Target, a HEAT repeat domain-containing protein from Gammaproteobacteria: MNIEHDIAAWDGKSAAGIKAVFDAYQANADFSDKIISLSFTASCEIGASWLLKAWLEAGNKLTACQIGKIYPALNHLQHWQAKLHLLQSMSYMPISEADSIHVYPFLRLTLTDQNKFVRAWAYHGFYLLSSQHSKYLDETKQYFQMALRDEAPSVKARIRNIIKTGF

Starting binder, a nanobody (VHH): QVQLQESGGGLEQPGGSLRLSCATSGVISPHGIMGWYRQAPGKQRELVATFSALLEPEYADFVEGRFTISRDNAKNTVYLQMNGLRPEDTAVYYCHARQRIGFPGPPQDYWGQGTQVTVSS

Computed backbone of the complex, before any changes:
């Protein structure tokens, strides 16, 4: 029973398949540390980042030390699915001043991704960054204003939800 | 803790104007949403106008350019300038704020007690 092998064997598509891995391993004491490490391992990044997101959505919390390992590694992500999972996980991950220097370039890159879901969550990422570090506020305002003019309908909808609900 | 207090409501004739004020106390984050809602008797509360530090103000379609939301940071007050009043604008108007407290944490809503606007037919 080896989580790395089970993630690597996953077809990259079956939600039931990756959920079975979650159900099998989530109770292990080292689960969160393993899926953080594997999220930045090329063969496992899509599945491990899915597991990380699901684990956080289930109400679990990362330590400051764990968060400090994730944010500096964002530039290692290769697949858009892994980038999306990490963007969606940022709601659970405070951004320290030290982390912001890694988060900002990742958000700039993902804001121009060809995939509209990645772009939508990159706008949410800028909302989170600027809410925690006011030096990004003016730039974020400009991006939101441009996006409401020029972006895809689903991206505009996400931006309007951020404004309406405050996240 | 955020507290909101509206004032400036009253009785007006069609075509008249009113300026609603919302005095705010406590800390509103830079990304906090401020706005005005209204509720007519027997109807659900509906959005009138919102703004935040991130975007230009937005208005419900029924406003039709007649109302303007603004903020005076020095007075810590949000305004709703209401021009071209119509009988269908008769409602209780509520100041609203929405912001996230702490991280992570859910957004919290804050409401004033409301101010009555009555436009005679």
């Amino acid at each position: 029973m080896n989580i790395e092998h089970d993630i690597a064997a996953w077809d990259g598509k079956s939600a039931a398949g990756i959920k079975a891995v979650f159900d099998a391993y989530q109770a292990n004491a080292d689960f969160s540390d393993k899926i953080i490490s594997l999220s930045f391992t090329a063969s496992c990044e899509i599945g491990a980042s899915w597991l990380l997101k699901a684990w956080l959505e289930a109400g679990n919390k990362l330590t400051a030390c764990q968060i400090g390992k994730i944010y500096p590694a964002l530039n290692h992500l290769q697949h858009w699915q892994a980038k999306l999972h990490l963007l969606q996980s940022m709601s659970y991950m405070p951004i320290s001043e030290a982390d912001s220097i890694h988060v900002y370039p990742f958000l700039r890159l993902t804001l121009t991704d060809q995939n509209k879901f990645v772009r939508a969550w990159a706008y949410h990422g800028f909302y989170l960054l600027s809410s925690q570090h006011s030096k990004y506020l003016d730039e974020t305002k400009q991006y939101f204003q441009m996006a409401l003019r020029d972006e895809a309908p689903s991206v505009k909808a996400r931006i309007r939800n951020i404004i309406k609900t405050g996240f | 803790q955020v507290q909101l207090q509206e004032s400036g409501g009253g009785l007006e004739q069609p075509g008249g104007s009113l300026r609603l004020s919302c005095a705010t106390s406590g800390v509103i984050s830079p990304h906090g949403i401020m706005g005005w809602y209204r509720q007519a008797p027997g109807k659900q509360r509906e959005l009138v106008a919102t703004f935040s530090a991130l975007l230009e103000p937005e208005y419900a379609d029924f406003v039709e350019g007649r109302f303007t939301i603004s903020r005076d940071n020095a007075k810590n007050t949000v305004y709703l300038q209401m021009n071209g009043l119509r009988p269908e604008d008769t409602a209780v108007y509520y100041c609203h704020a929405r912001q996230r407290i702490g991280f992570p944490g859910p957004p919290q809503d804050y409401w004033g007690q409301g101010t009555q606007v009555t436009v005679s037919s």

The site spans the target's S91 to P94, helical residues from Y127 to L148, and the tail from R160 to F167. Numbering is sequential along each chain, not by an antibody scheme. All structures and binding changes here are computed, not measured. Each step substitutes binder residues in the incumbent, the best design so far.

## Step 1

Q: The binder's I33 rests against the target's I163 and K164, R100 against F167, and F103 against S91 to P94 and Q132. What do I33→T, R100→I and F103→Q do together?

A: The variant ranks lower and cannot be placed reliably. Losing nonpolar surface at 33 and 103 may hurt, but no substitution is isolated.

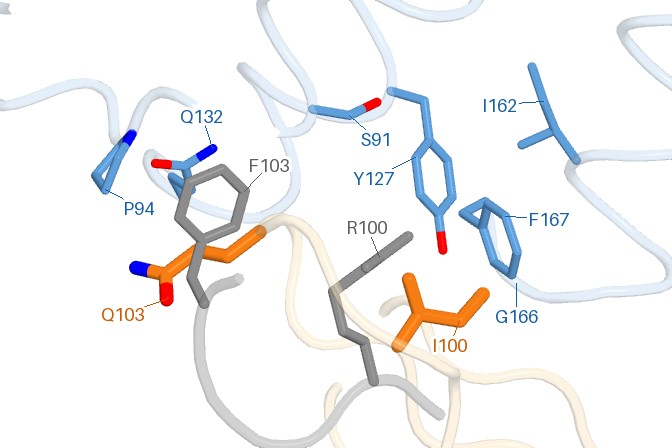
F103→Q and R100→I on the earlier pose near target S91, P94 and F167, with old side chains gray, new ones orange and target residues blue. These views use one predicted model apiece and draw its polar contacts as dashes; the text counts only contacts that most of the models share.

## Step 2

Q: In CDR1, H31 lies against the target's Y127, S130 and S131, hydrogen-bonding to each. How does H31→T fare?

A: It is predicted to bind better and becomes the incumbent. T31 touches Y127 and S131 and hydrogen-bonds to S131. A compact hydroxyl-bearing side chain may fit this helix more easily than a ring.

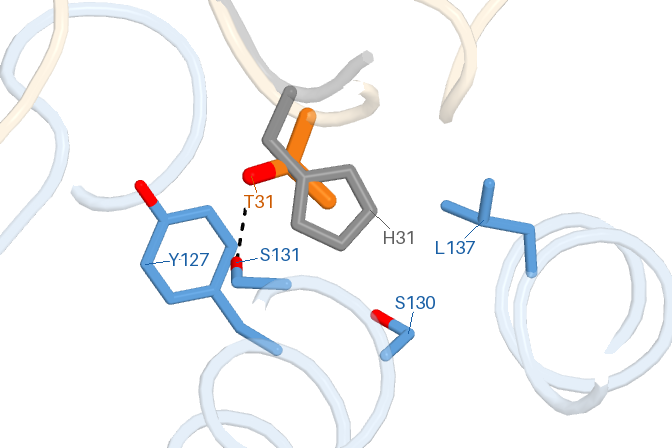
H31→T beside target Y127, S130 and S131.

## Step 3

Q: In CDR3, R98 contacts the target's T165, F103 contacts S91, P94 and Q132, and P107 contacts F167. What follows from R98→Y, F103→H and P107→N?

A: Computed binding goes down sharply. With no dependable pose, the three effects cannot be separated.

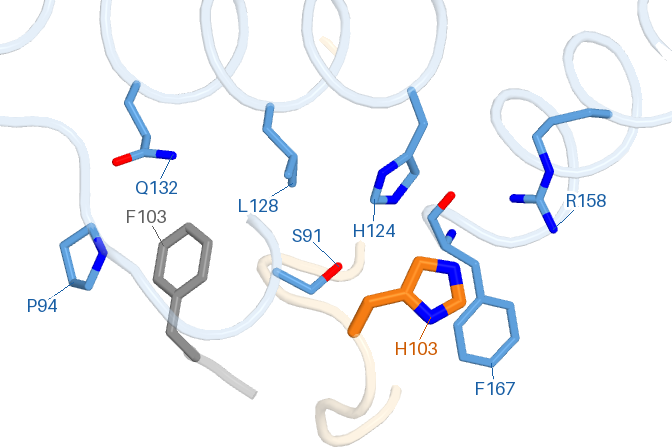
F103→H on the earlier pose near target S91, P94 and Q132.

## Step 4

Q: The binder's S29 only grazes the target's S131. What does S29→R do?

A: The calculation disfavors it, and its placement is uncertain. Arginine may find no suitable partner from this position in the current pose.

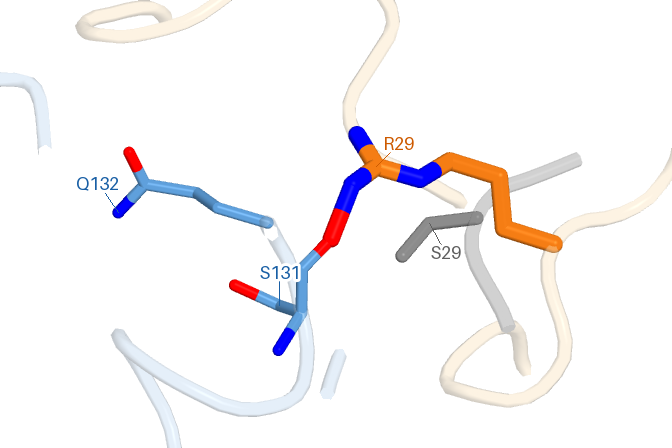
S29→R near target S131 and Q132.

## Step 5

Q: What happens with R98→N alone, at the binder's contact with the target's T165?

A: The variant is predicted to bind far more weakly, without a trustworthy pose. One modest contact hardly explains this; arginine may also support CDR3's shape.

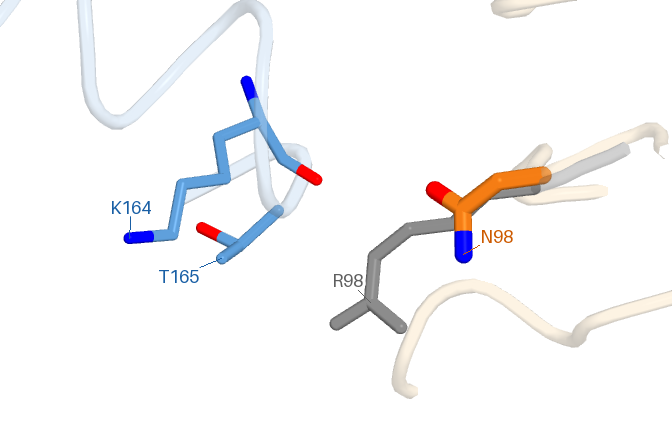
R98→N near target K164 and T165.

## Step 6

Q: And R98→T, opposite the same target T165?

A: It too ranks far lower, its pose unresolved. Both short, neutral replacements fare badly, suggesting that arginine's length or charge matters.

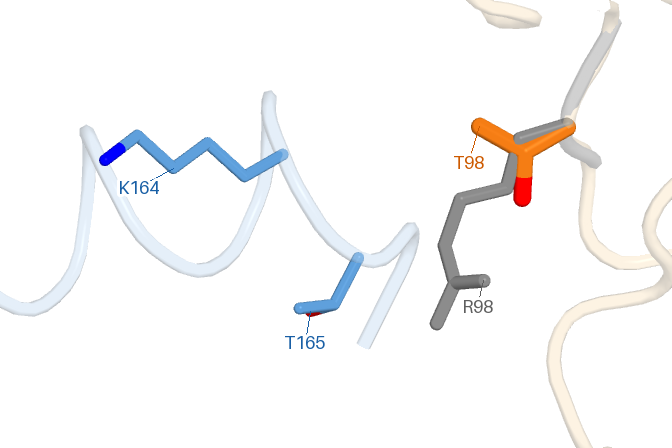
R98→T on the earlier pose near target K164 and T165.

## Step 7

Q: The binder's T31 meets the target's Y127 and S131, F103 meets S91, P94 and Q132, and P104 meets Y92. How do T31→R, F103→M and P104→S fare?

A: The set is strongly disfavored by the calculation, with no reliable placement. Crowding at 31 or a looser CDR3 could each contribute.

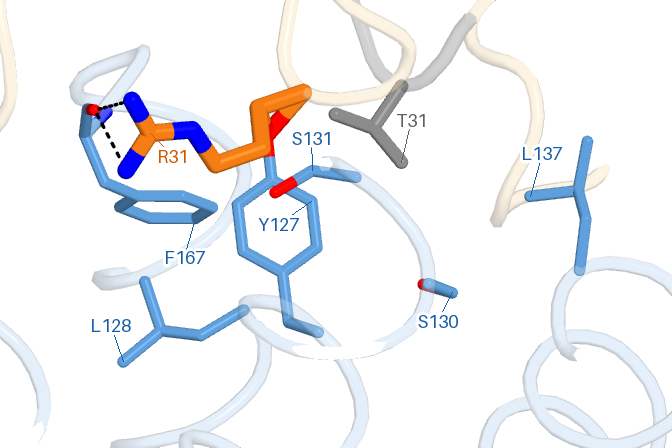
T31→R near target Y127, S130 and S131.

## Step 8

Q: The binder's A53 brushes the target's K141, while R98 touches T165 and P107 touches F167. What comes of A53→L, R98→G and P107→S?

A: Computed binding falls steeply and the pose is uncertain. Given steps 5 and 6, losing R98 could be enough.

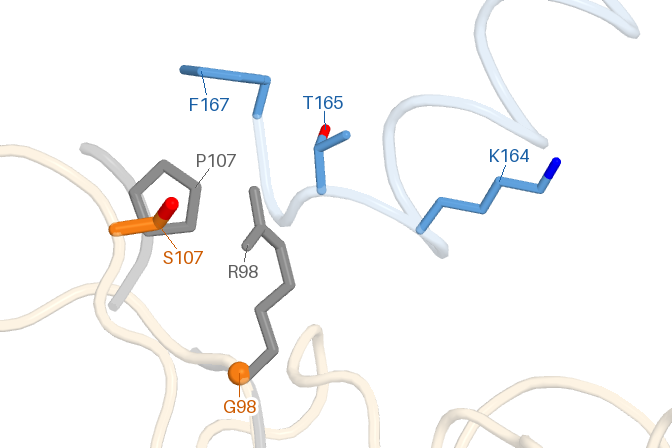
R98→G and P107→S on the earlier pose near target T165 and F167.

## Step 9

Q: The binder's S52 skims the target's I163, L54 sits among Y127, L137, T140 and F144, and P104 touches Y92. What about S52→T, L54→P and P104→I?

A: The variant is predicted to bind much worse and has no dependable pose. Proline may distort CDR2 while removing leucine's hydrophobic reach, though it is not tested alone.

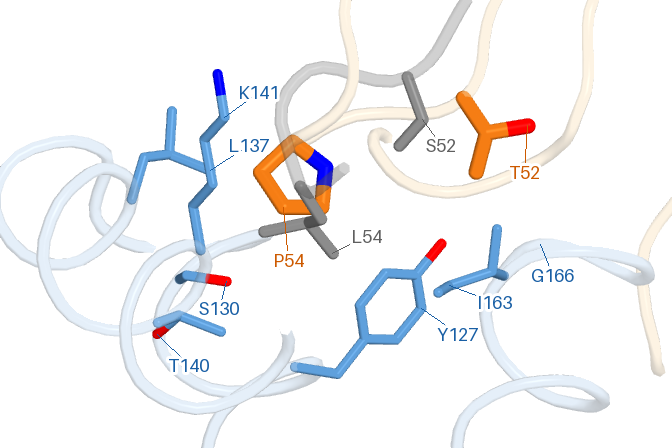
L54→P and S52→T near target Y127, L137 and I163.

## Step 10

Q: The binder's I33 leans on the target's I163 and K164. What does I33→R do?

A: Computed binding is about unchanged, so the incumbent stays. R33 keeps K164 and loses I163, which the binder's L54 picks up, perhaps compensating.

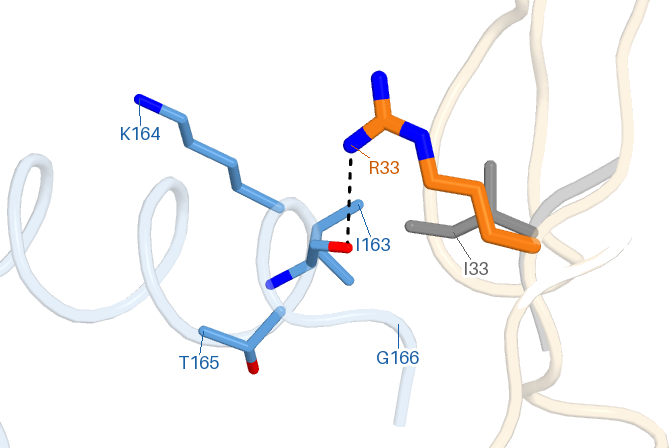
I33→R beside target I163 and K164.

## Step 11

Q: The binder's S29 grazes the target's S131, L54 contacts Y127, L137, T140 and F144, and L55 contacts L148 and I163. How do S29→K, L54→E and L55→F fare?

A: They rank lower, with placement in doubt. Glutamate's charge plausibly suits this largely hydrophobic patch poorly, but the others may contribute.

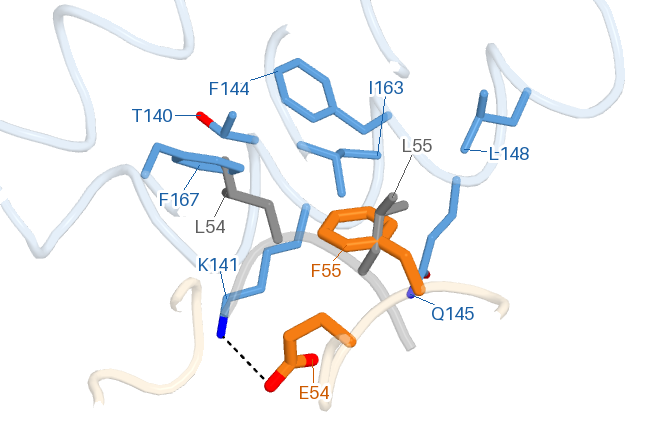
L54→E and L55→F near target F144, L148 and I163.

## Step 12

Q: The binder's G32 has no steady target contact, I33 touches I163 and K164, and S52 skims I163. What follows from G32→A, I33→V and S52→T?

A: This variant is predicted to bind far more tightly and becomes the incumbent. T52 settles against I163, V33 keeps only K164, and A32 still makes no steady contact.

The pose shifts. The binder's T31 leaves S131 for K141 and F167, hydrogen-bonding to the F167 backbone, and L54 leaves Y127. Threonine's extra methyl may fill room freed by valine, while alanine may stiffen CDR1, but the credit belongs to the set.

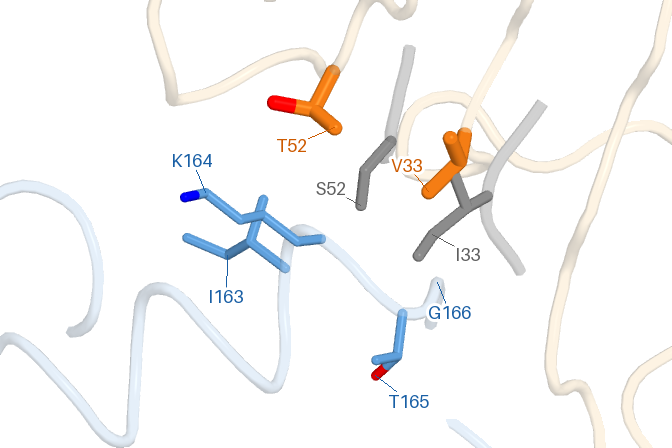
I33→V and S52→T beside target I163 and K164.

## Step 13

Q: The binder's S29 now lightly touches the target's L137 and F167. What does S29→R do here?

A: Computed binding goes up, and R29 joins the incumbent. It lies along L137 and F167 and hydrogen-bonds to the backbones of S130 and F167, while T31 gains L137. The same substitution ranks lower in step 4, so the shifted pose probably brings backbone carbonyls within arginine's reach.

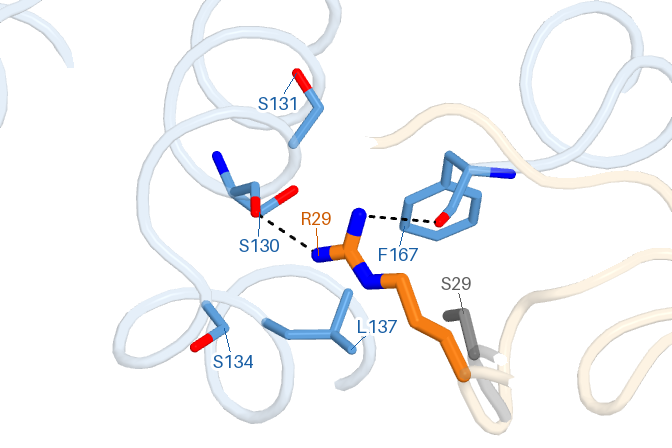
S29→R among target S130, L137 and F167.

## Step 14

Q: In CDR2, L55 nestles against the target's L148, R160, I163 and K164. How does L55→I fare?

A: It ranks far lower. I55 retains only I163, and the pose moves: R29 loses L137 and its backbone hydrogen bonds, and T31 returns to Y127 and S131. Isoleucine branches nearer the backbone, which probably spoils the fit despite similar hydrophobicity.

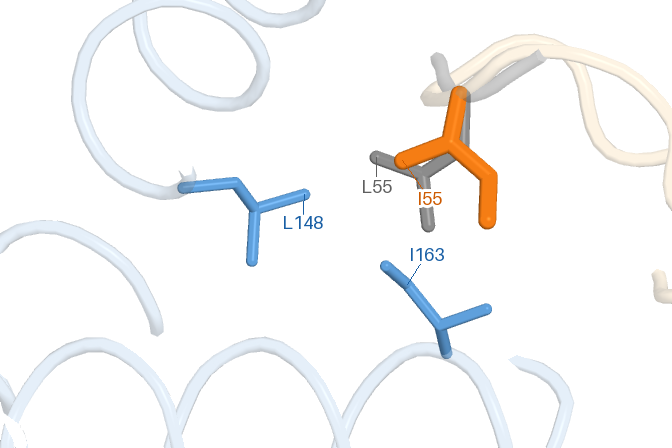
L55→I near target L148 and I163, with the old binder laid onto the new pose.

## Step 15

Q: The binder's R100 now touches the target's Y127 and G166 and hydrogen-bonds to the T165 backbone. What does R100→P do?

A: The calculation strongly disfavors it. P100 merely brushes Y127, the pose shifts, and R29 again loses its hydrogen bonds. Proline lacks arginine's reach and hydrogen-bond donors, which likely frees CDR3 from the target's tail.

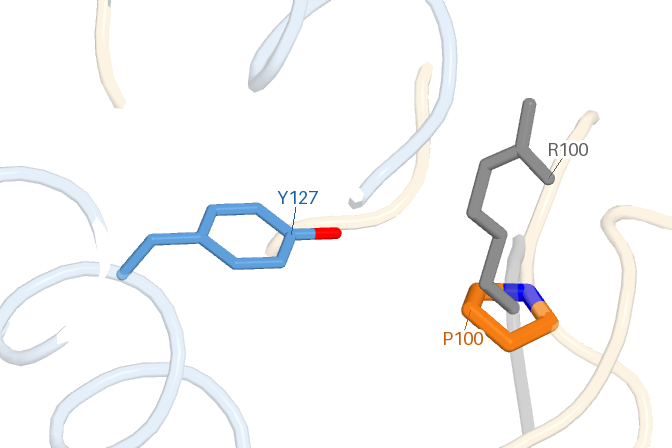
P100 replacing R100 near target Y127, with the old binder laid onto the new pose.

## Step 16

Q: The binder's P30 rests on the target's L137. What comes of P30→K?

A: It ranks about level, and the incumbent stays. K30 gives up L137 and only grazes K141, so neither proline nor its contact appears essential.

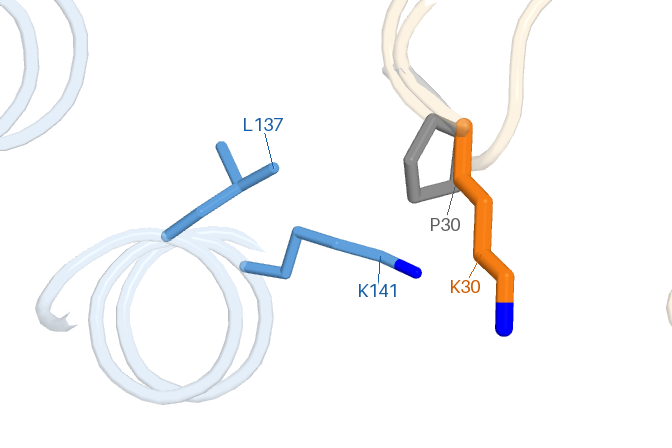
P30→K near target L137 and K141.

## Step 17

Q: What about P30→L, at the same contact with the target's L137?

A: It is predicted to bind much worse. L30 still touches L137, but the pose shifts, and R29 loses that residue and its backbone hydrogen bonds. Branched leucine may displace R29 where flexible lysine can turn away.

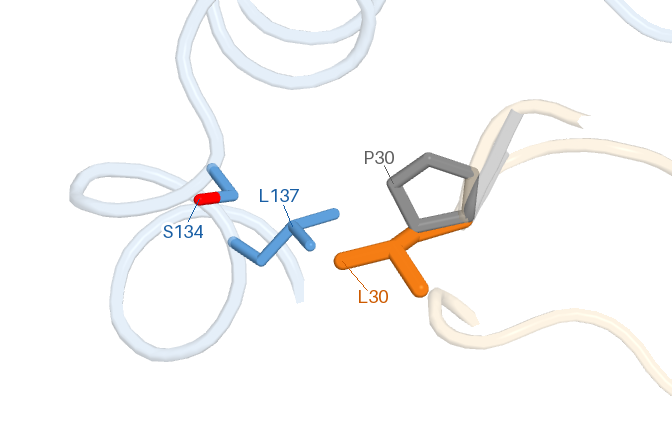
P30→L near target S134 and L137, with the old binder laid onto the new pose.

## What this target wants

The best design comes from step 13 and carries S29→R, H31→T, G32→A, I33→V and S52→T. It is predicted to bind far better than the start, with a confidently modelled interface.

Final sequence: QVQLQESGGGLEQPGGSLRLSCATSGVIRPTAVMGWYRQAPGKQRELVATFTALLEPEYADFVEGRFTISRDNAKNTVYLQMNGLRPEDTAVYYCHARQRIGFPGPPQDYWGQGTQVTVSS

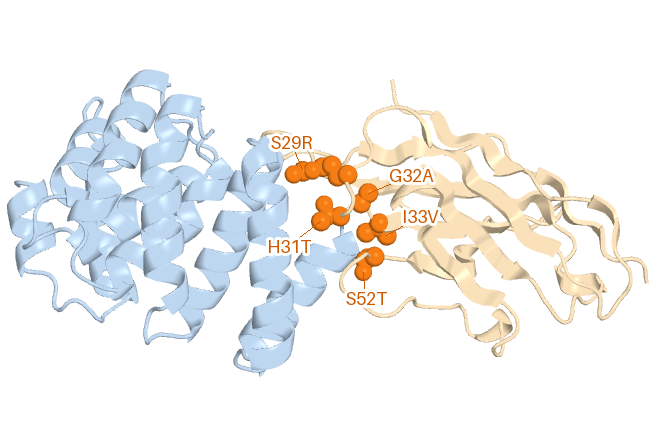
The final complex, with the target pale blue, the binder pale orange and side chains that differ from the start as orange spheres.

In CDR1, the predictions favor a compact threonine at 31 and, once A32, V33 and T52 are present, arginine at 29. Both cover the target's L137 and F167 and hydrogen-bond to exposed backbone. Positions 30 and 33 each tolerate a long, positive side chain in the designs tested.

In CDR2, they favor nonpolar surface in the right shape: T52 against the target's I163, L54 against F144, I163 and F167, and L55 between L148 and the tail. The binder's E58 adds a salt bridge to K164, though no step tests it.

In CDR3, they favor keeping R98 and R100 beside the target's T165. The binder's G102 hydrogen-bonds to S131, and F103 and P104 cover the patch around S91, although these two change only in combinations.

The calculations argue against short neutral residues at 98, isoleucine at 55, proline at 100 and leucine at 30. The last three each shift the pose and cost R29 its modelled hydrogen bonds to the target.